Interviewer: A lone histidine sits among the leucines and charged side chains of this largely helical site. The target is YcgZ, a two-component-system connector protein from Duffyella gerundensis, and the binder is a nanobody, numbered sequentially along its chain.

The target sequence is MLQQRRTPEAEHTVSDYMQSSNDAFPSSQETLGHIVTDIIRAGETVSRKAICAKLLARLSDNQDPELEKQYHELIALLLGRE

The starting nanobody is QVQLVEYGGGSVQAGGYLRLSCVASGSDGGLRYMGWYRQAPGKERELVASIIRSGRTYYADSVKGRFTISRDNAKNTVYLQMNSLKPEDTAVYYCAAMILGGGIDDYWGQGTQVTVSS

In silico complex, binder last:
Amino acid sequence: MLQQRRTPEAEHTVSDYMQSSNDAFPSSQETLGHIVTDIIRAGETVSRKAICAKLLARLSDNQDPELEKQYHELIALLLGRE
Amino acid sequence: QVQLVEYGGGSVQAGGYLRLSCVASGSDGGLRYMGWYRQAPGKERELVASIIRSGRTYYADSVKGRFTISRDNAKNTVYLQMNSLKPEDTAVYYCAAMILGGGIDDYWGQGTQVTVSS
Repeated sequence: MLQQRRTPEAEHTVSDYMQSSNDAFPSSQETLGHIVTDIIRAGETVSRKAICAKLLARLSDNQDPELEKQYHELIALLLGRE
Repeated sequence: QVQLVEYGGGSVQAGGYLRLSCVASGSDGGLRYMGWYRQAPGKERELVASIIRSGRTYYADSVKGRFTISRDNAKNTVYLQMNSLKPEDTAVYYCAAMILGGGIDDYWGQGTQVTVSS
């Protein structure tokens, strides 16, 4: 009788669920999504200015070179679109 | 209102060097981010280098090791030392800044031409 575990599909579980804070390096899209989500949860208006403020705060607090690169690239996306 | 003015552009041969400066004037004291962007004909504007208030810097891969950004906070001035220039560095260079006083606004200079001939 049974025999099967659901190992092949179990990986959609908790670890993927808790991705960005501890386990994996986020994509720039994931970072942007987290920032937008944080703004919404705080009851604030999503805007280019609000997102830039969050990115700049992260730049000021962060020392991870790969995250720093990502934050600079996201700022460039928001500023370079005159 | 903040105004940014770029200086130091010009024409040089490949392998040469230039130093750009960008002077910020107006009511400020809150410059948290300054950066250099460039735009070549027919291309989108791209980030070259940036520096935040703490002094930490970022460089595009295409300029790492050749360009150095620095700032003088007392003068609200940012510099770009460009060494080992290549023809592909030819572009209009723009200074940009962000201020965190009362809200986030970005400011841009008028640009300075850099031309590198082979």

How do they meet?

Designer: The nanobody's CDR2 lies by that histidine, the target's H72, while CDR1 and CDR3 cover a hydrophobic patch that includes target L56, I75 and L79. All the structures and effects on binding here come from computation, not measurement. Each design is compared with the baseline, the best one so far.

Interviewer: What happens with I52L and T57I in the nanobody's CDR2?

Designer: The predicted effect is negative. I52 rests against target L59, whereas leucine only grazes L56 and L59. Position 57 stays marginal to target E68. Looser packing at 52 may be responsible, though the edits aren't separated.

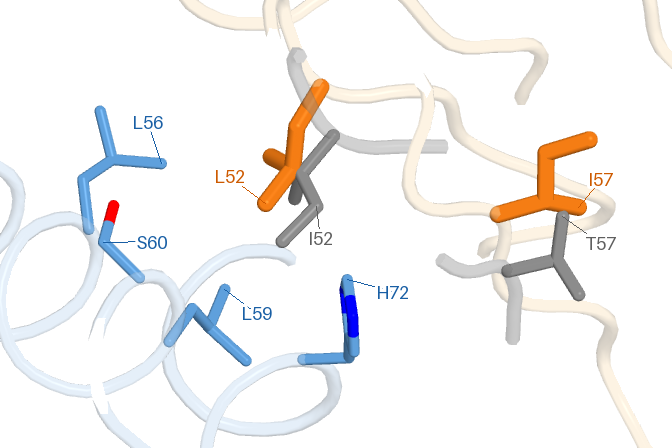
I52L and T57I near target L56, L59 and H72, with old side chains gray, new ones orange and target residues blue. Throughout, dashed lines are the polar contacts of just the one model drawn; the text counts only contacts that most of the models share.

Interviewer: And S50H in CDR2, with D106T in CDR3?

Designer: That design is predicted to bind worse. Histidine keeps serine's hydrogen bond to target H72 and adds packing, while threonine touches target L79 as aspartate does. The contacts don't explain the decline.

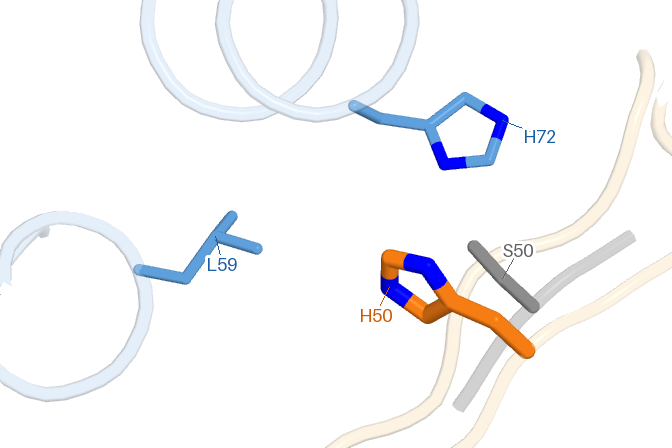
S50H beside target L59 and H72.

Interviewer: What about S50V alone?

Designer: It is expected to reduce affinity. Valine leans on target H72 but has no hydroxyl to bond with it. The nanobody's Y33 picks up a bond to H72, yet its I52 loses target L59 and its L47 loses target A76.

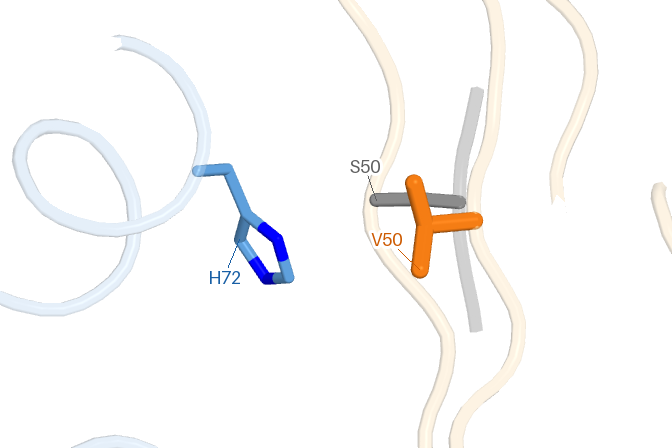
S50V beside target H72.

Interviewer: How does Y33F in CDR1 fare?

Designer: The edit is predicted to be damaging. Phenylalanine still lies against target L56 and I75, and also meets H72. Only the hydroxyl is gone, and these contacts don't show why that matters.

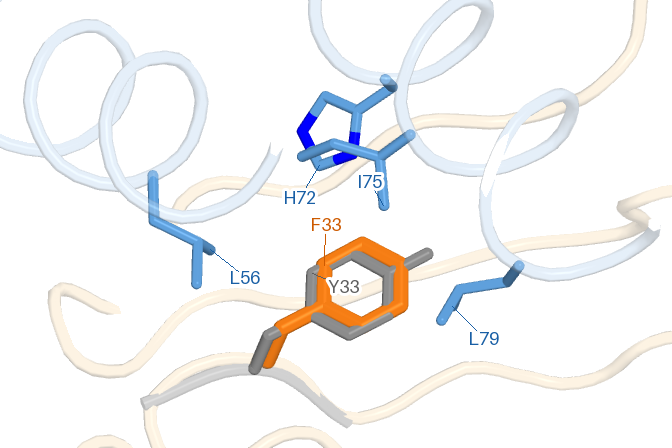
Y33F among target L56, H72, I75 and L79.

Interviewer: Suppose it's Y33R, with L100I in CDR3?

Designer: The predicted effect is strongly negative. The complex can't be placed reliably, so the new contacts are unknown. The nanobody's L100 has no stable partner in the baseline, so I suspect the swap of an aromatic ring for a charge beside hydrophobic target L56 and I75.

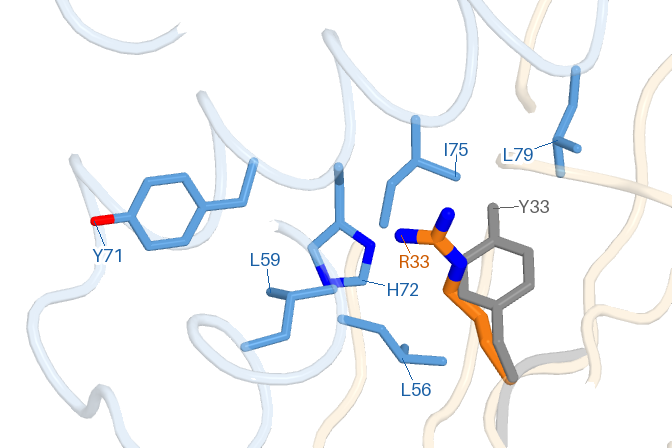
Y33R, laid onto the baseline pose, near target L56, H72 and I75.

Interviewer: What does S50I do?

Designer: It is predicted to weaken binding. Like valine, isoleucine replaces the hydrogen bond to target H72 with nonpolar contact, and the nanobody's Y33 bonds to H72 instead. Since histidine also fares poorly in its pair, this position seems to suit a side chain that is both small and polar.

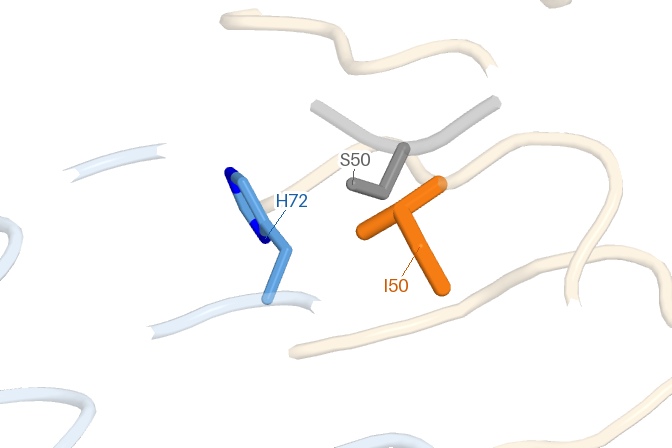
S50I next to target H72.

Interviewer: And Y33N together with I104G in CDR3?

Designer: That design is predicted to bind far worse, with no trustworthy arrangement of the complex. In the baseline, Y33 covers target L56 and I75, and I104 covers target A53. Both edits strip away hydrophobic bulk, so either could be responsible.

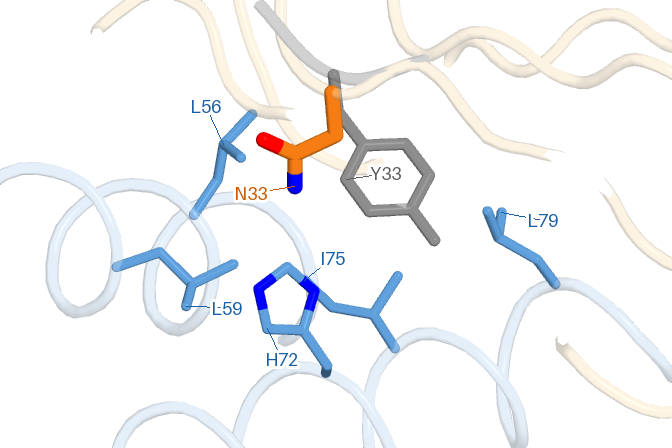
Y33N, laid onto the baseline pose, near target L56, I75 and L79.

Interviewer: What about R56S in CDR2 with I104L?

Designer: The pair is expected to enhance affinity, and both edits enter the baseline. Arginine forms a salt bridge with target E68 and bonds to the backbone of L59 and N62. Serine trades those for hydrogen bonds to target E68 and H72. Leucine, branching farther from the backbone than isoleucine, extends the contact from target A53 to C52 and L56. Either change could supply the gain.

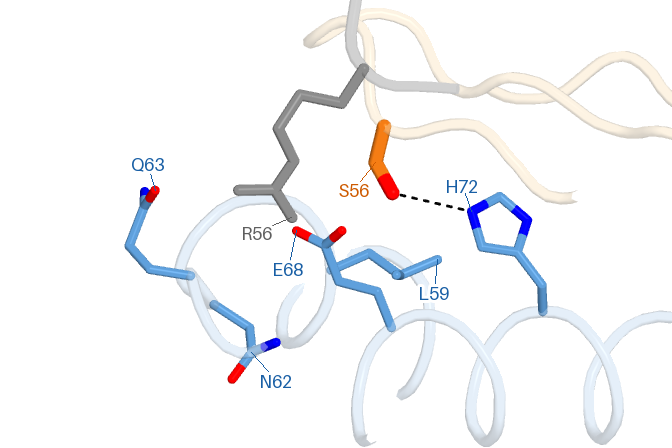
R56S near target L59, N62, E68 and H72.

Interviewer: How about D106E?

Designer: It is predicted to be advantageous, so it is carried forward. Aspartate simply rests on target L79. Glutamate keeps that contact, forms a salt bridge with target R48 and bonds to the backbone of G80. The charge is unchanged, so the extra methylene probably helps by bringing those partners within reach.

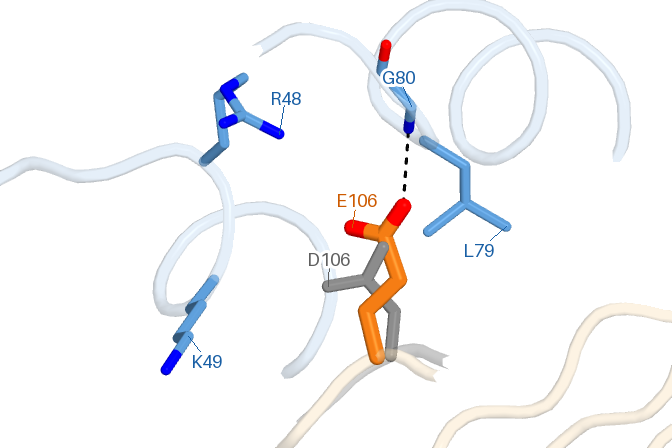
D106E with target R48, L79 and G80.

Interviewer: What does Y33F do on this baseline?

Designer: Here it is expected to reduce affinity sharply. Tyrosine now spans target L56, I75 and L79, but phenylalanine loses L56. The nanobody's S56 also loses its bond to target H72. The hydroxyl may help position the ring and its neighbors.

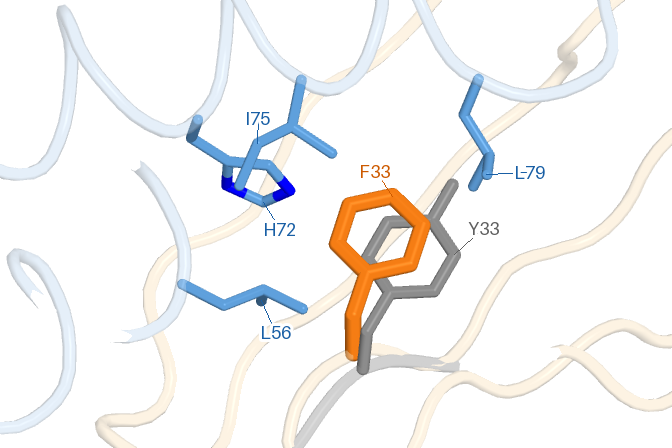
Y33F, with the old binder laid onto the new pose, near target L56, H72, I75 and L79.

Interviewer: And I52M with S56T?

Designer: Together they are predicted to be very damaging. Methionine reaches beyond target L59 to L56 and S60, but threonine gives up serine's bonds to target E68 and H72 and just brushes E68. The nanobody's Y58 also loses its bond to target E73. Wider packing apparently can't replace those polar links.

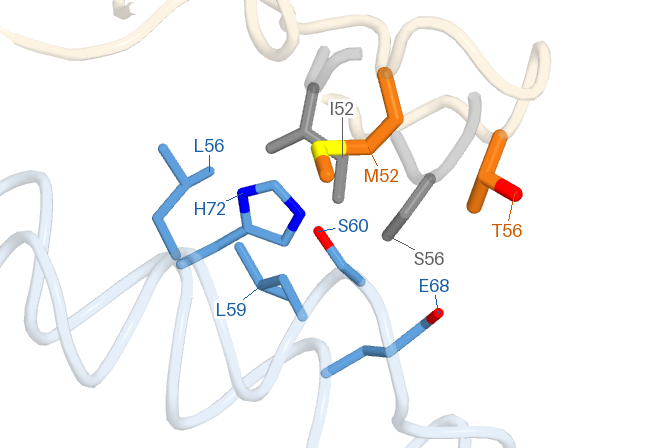
I52M and S56T near target L56, L59, E68 and H72.

Interviewer: What comes of S54M, also in CDR2?

Designer: It is predicted to be tolerated, with essentially no change, and the baseline keeps serine. Serine skims target L59 and S60, while methionine settles against S60. That added contact seems too peripheral to matter.

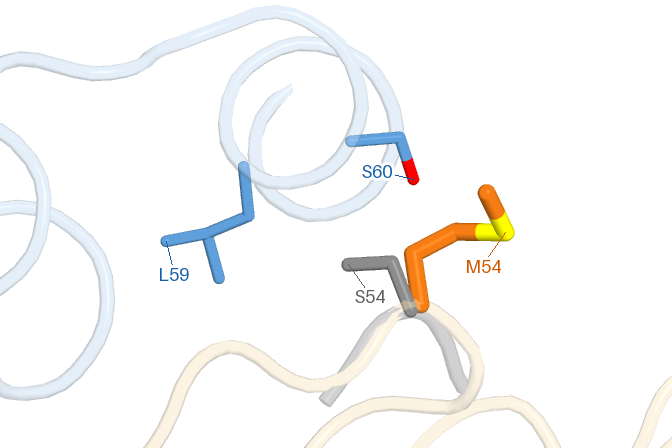
S54M beside target L59 and S60.

Interviewer: Take I51L and Y58K, in the same loop.

Designer: The predicted effect is negative, and large. Position 51 hardly meets target H72 either way. Tyrosine 58 lies across target K69, H72 and E73 and bonds to E73, whereas lysine touches E73 and A76 without forming a salt bridge. The nanobody's S56 loses its H72 bond too. Removing the ring is the likelier cause, though it isn't tested alone.

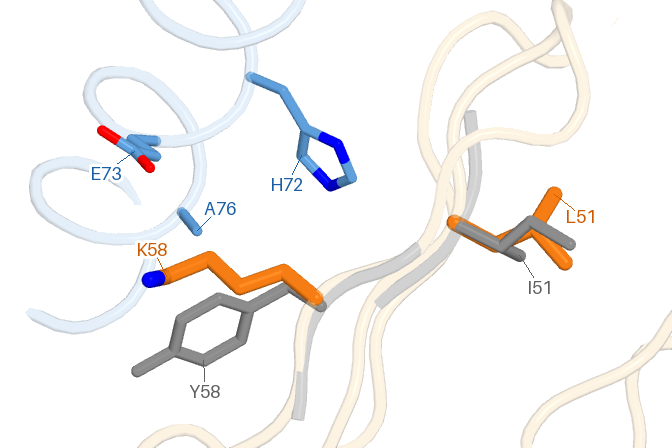
Y58K and I51L, with the old binder laid onto the new pose, near target H72, E73 and A76.

Interviewer: What about S54N with E106D?

Designer: This design is predicted to bind worse. Asparagine stays on the fringe of target L59 and S60, like serine. Aspartate keeps target L79 but loses the R48 salt bridge and the G80 backbone bond. That mirrors the isolated D106E edit, so the shorter reach is probably the cause.

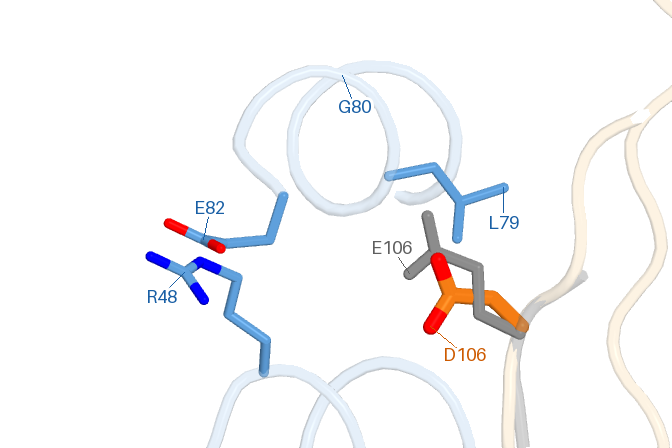
E106D near target R48, L79 and G80.

Interviewer: And Y58E with M98Y in CDR3?

Designer: They are expected to reduce affinity. Glutamate replaces tyrosine's bond to target E73 with a nearby like charge. Methionine at 98 contacts target C52, L56, I75 and L79, while the stiffer tyrosine retains only L79. The binder also shifts, so repulsion and poor fit may both contribute.

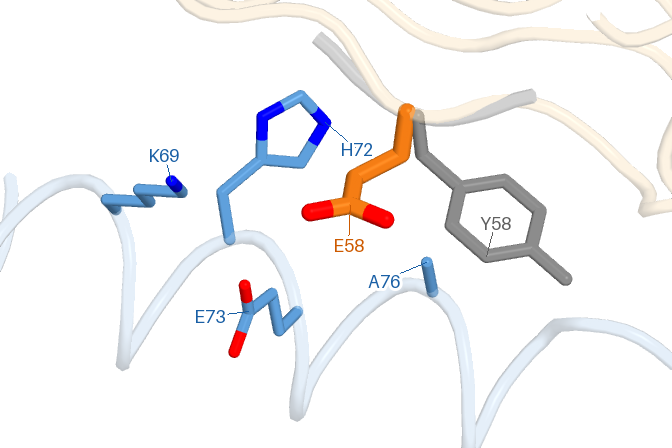
Y58E, with the old binder laid onto the new pose, near target K69, H72 and E73.

Interviewer: How does Y33F fare alongside L100R?

Designer: Binding is predicted to be much worse. Neither leucine nor arginine at 100 holds a lasting target contact. Phenylalanine keeps target L56, I75 and L79, but the nanobody's S56 again loses its bond to H72. That resembles Y33F alone, which could account for the drop.

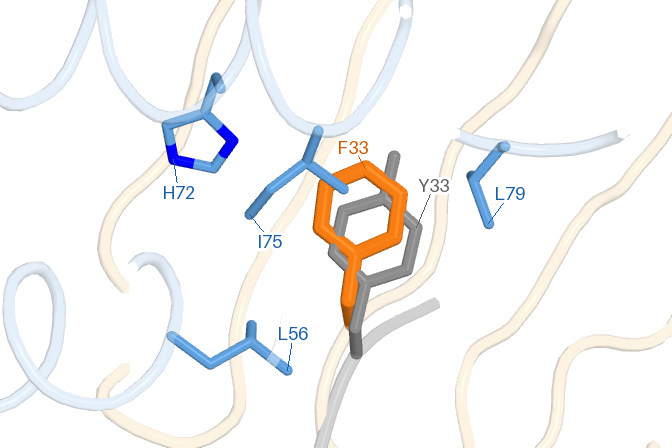
Y33F amid target L56, H72, I75 and L79.

Interviewer: What if Y33R comes with S50T?

Designer: The pair is predicted to be severely damaging, and no dependable pose emerges. In the baseline, Y33 covers the target's hydrophobic patch and S50 bonds to target H72. Arginine at 33 also features in an earlier unplaceable design, making it the stronger suspect, but threonine isn't cleared.

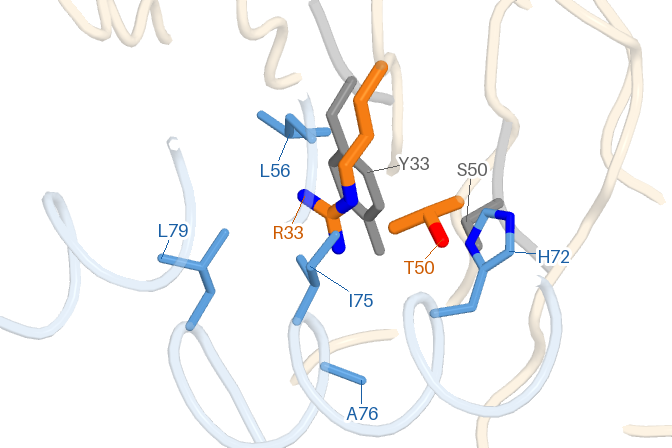
Y33R and S50T near target L56, H72, I75 and L79.

Interviewer: What about T57I with M98L?

Designer: The predicted effect is positive, and both edits join the baseline. Position 57 only grazes target H72, before and after. Leucine keeps target C52 and L79 but gives up methionine's contacts with L56 and I75. Meanwhile the nanobody's I52 gains target L56, and its S54 settles onto S60. CDR2 may be seating more snugly, but the contacts don't tell us which edit helps.

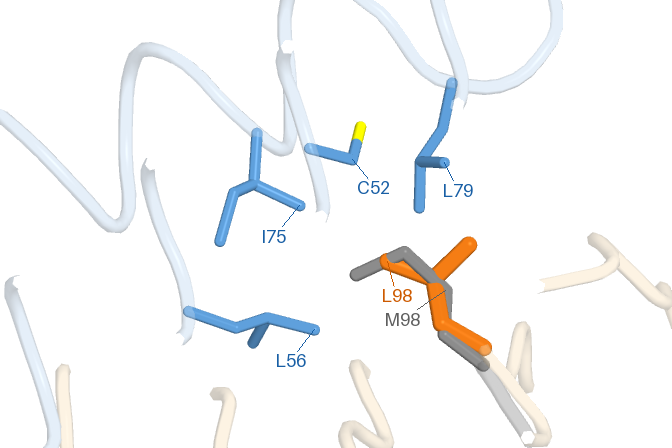
M98L among target C52, L56, I75 and L79.

Interviewer: And S56P with L104E?

Designer: That combination is expected to reduce affinity greatly, so the baseline stands. Proline touches target L59 and E68 and makes a backbone bond to H72, but serine's hydroxyl and its E68 bond are gone. Glutamate keeps target A53 while losing C52 and L56, plausibly because a charge suits that nonpolar surface poorly. The nanobody's newly gained I52 and S54 contacts disappear as well.

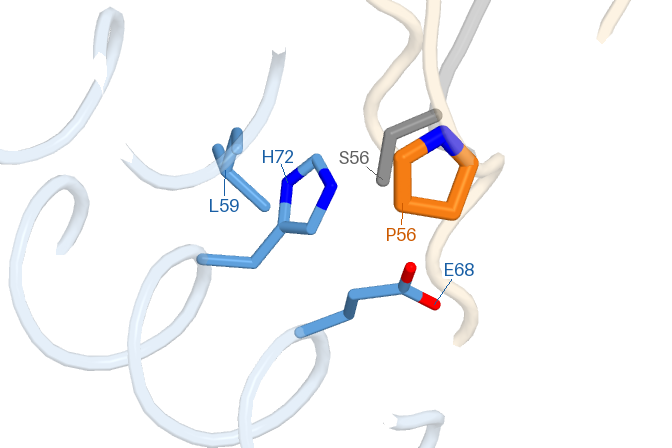
S56P near target L59, E68 and H72.

Interviewer: Which design comes out best overall?

Designer: The one carrying R56S, T57I, M98L, I104L and D106E. It is predicted to bind far better than the start, and its modelled interface is confident.

Its sequence is QVQLVEYGGGSVQAGGYLRLSCVASGSDGGLRYMGWYRQAPGKERELVASIIRSGSIYYADSVKGRFTISRDNAKNTVYLQMNSLKPEDTAVYYCAALILGGGLDEYWGQGTQVTVSS

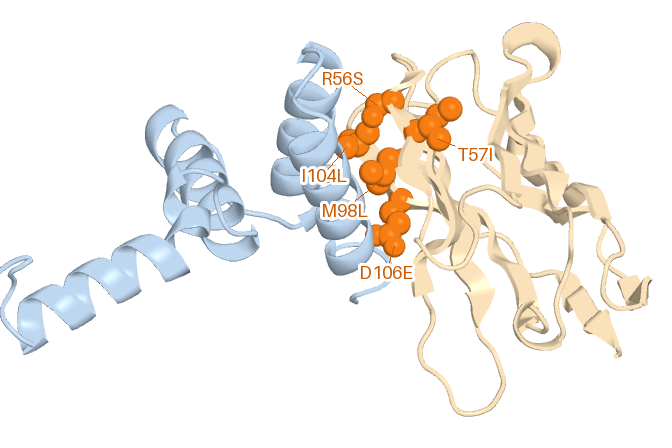
The whole final complex, with the target pale blue, the binder pale orange and side chains that differ from the start as orange spheres.

Interviewer: So what does this target want from a binder?

Designer: The predictions favor small polar side chains and an aromatic ring around target H72. The nanobody's S50 and S56 both bond to it, S56 also bonds to target E68, and Y58 lies across it while bonding to target E73.

On the target's hydrophobic patch, they favor tyrosine at binder position 33, hydroxyl included, with aliphatic neighbors: I52 against target L56 and L59, L98 against C52 and L79, and L104 against C52, A53 and L56. Framework residues Y37, L47 and W108 complete the cover over target A76 and L79.

At the edges, they favor acids facing the target's basic residues. The clearest case is glutamate at binder position 106, long enough to reach target R48. The nanobody's D61 and D105 pair with target K69 and K49, though neither is varied here.

The predictions argue against replacing the nanobody's Y33, enlarging its serines at 50 and 56, or putting charges at its positions 58 and 104, although much of that evidence comes from paired edits. They also suggest that extra contact is worth little if it costs the hydrogen bonds around target H72.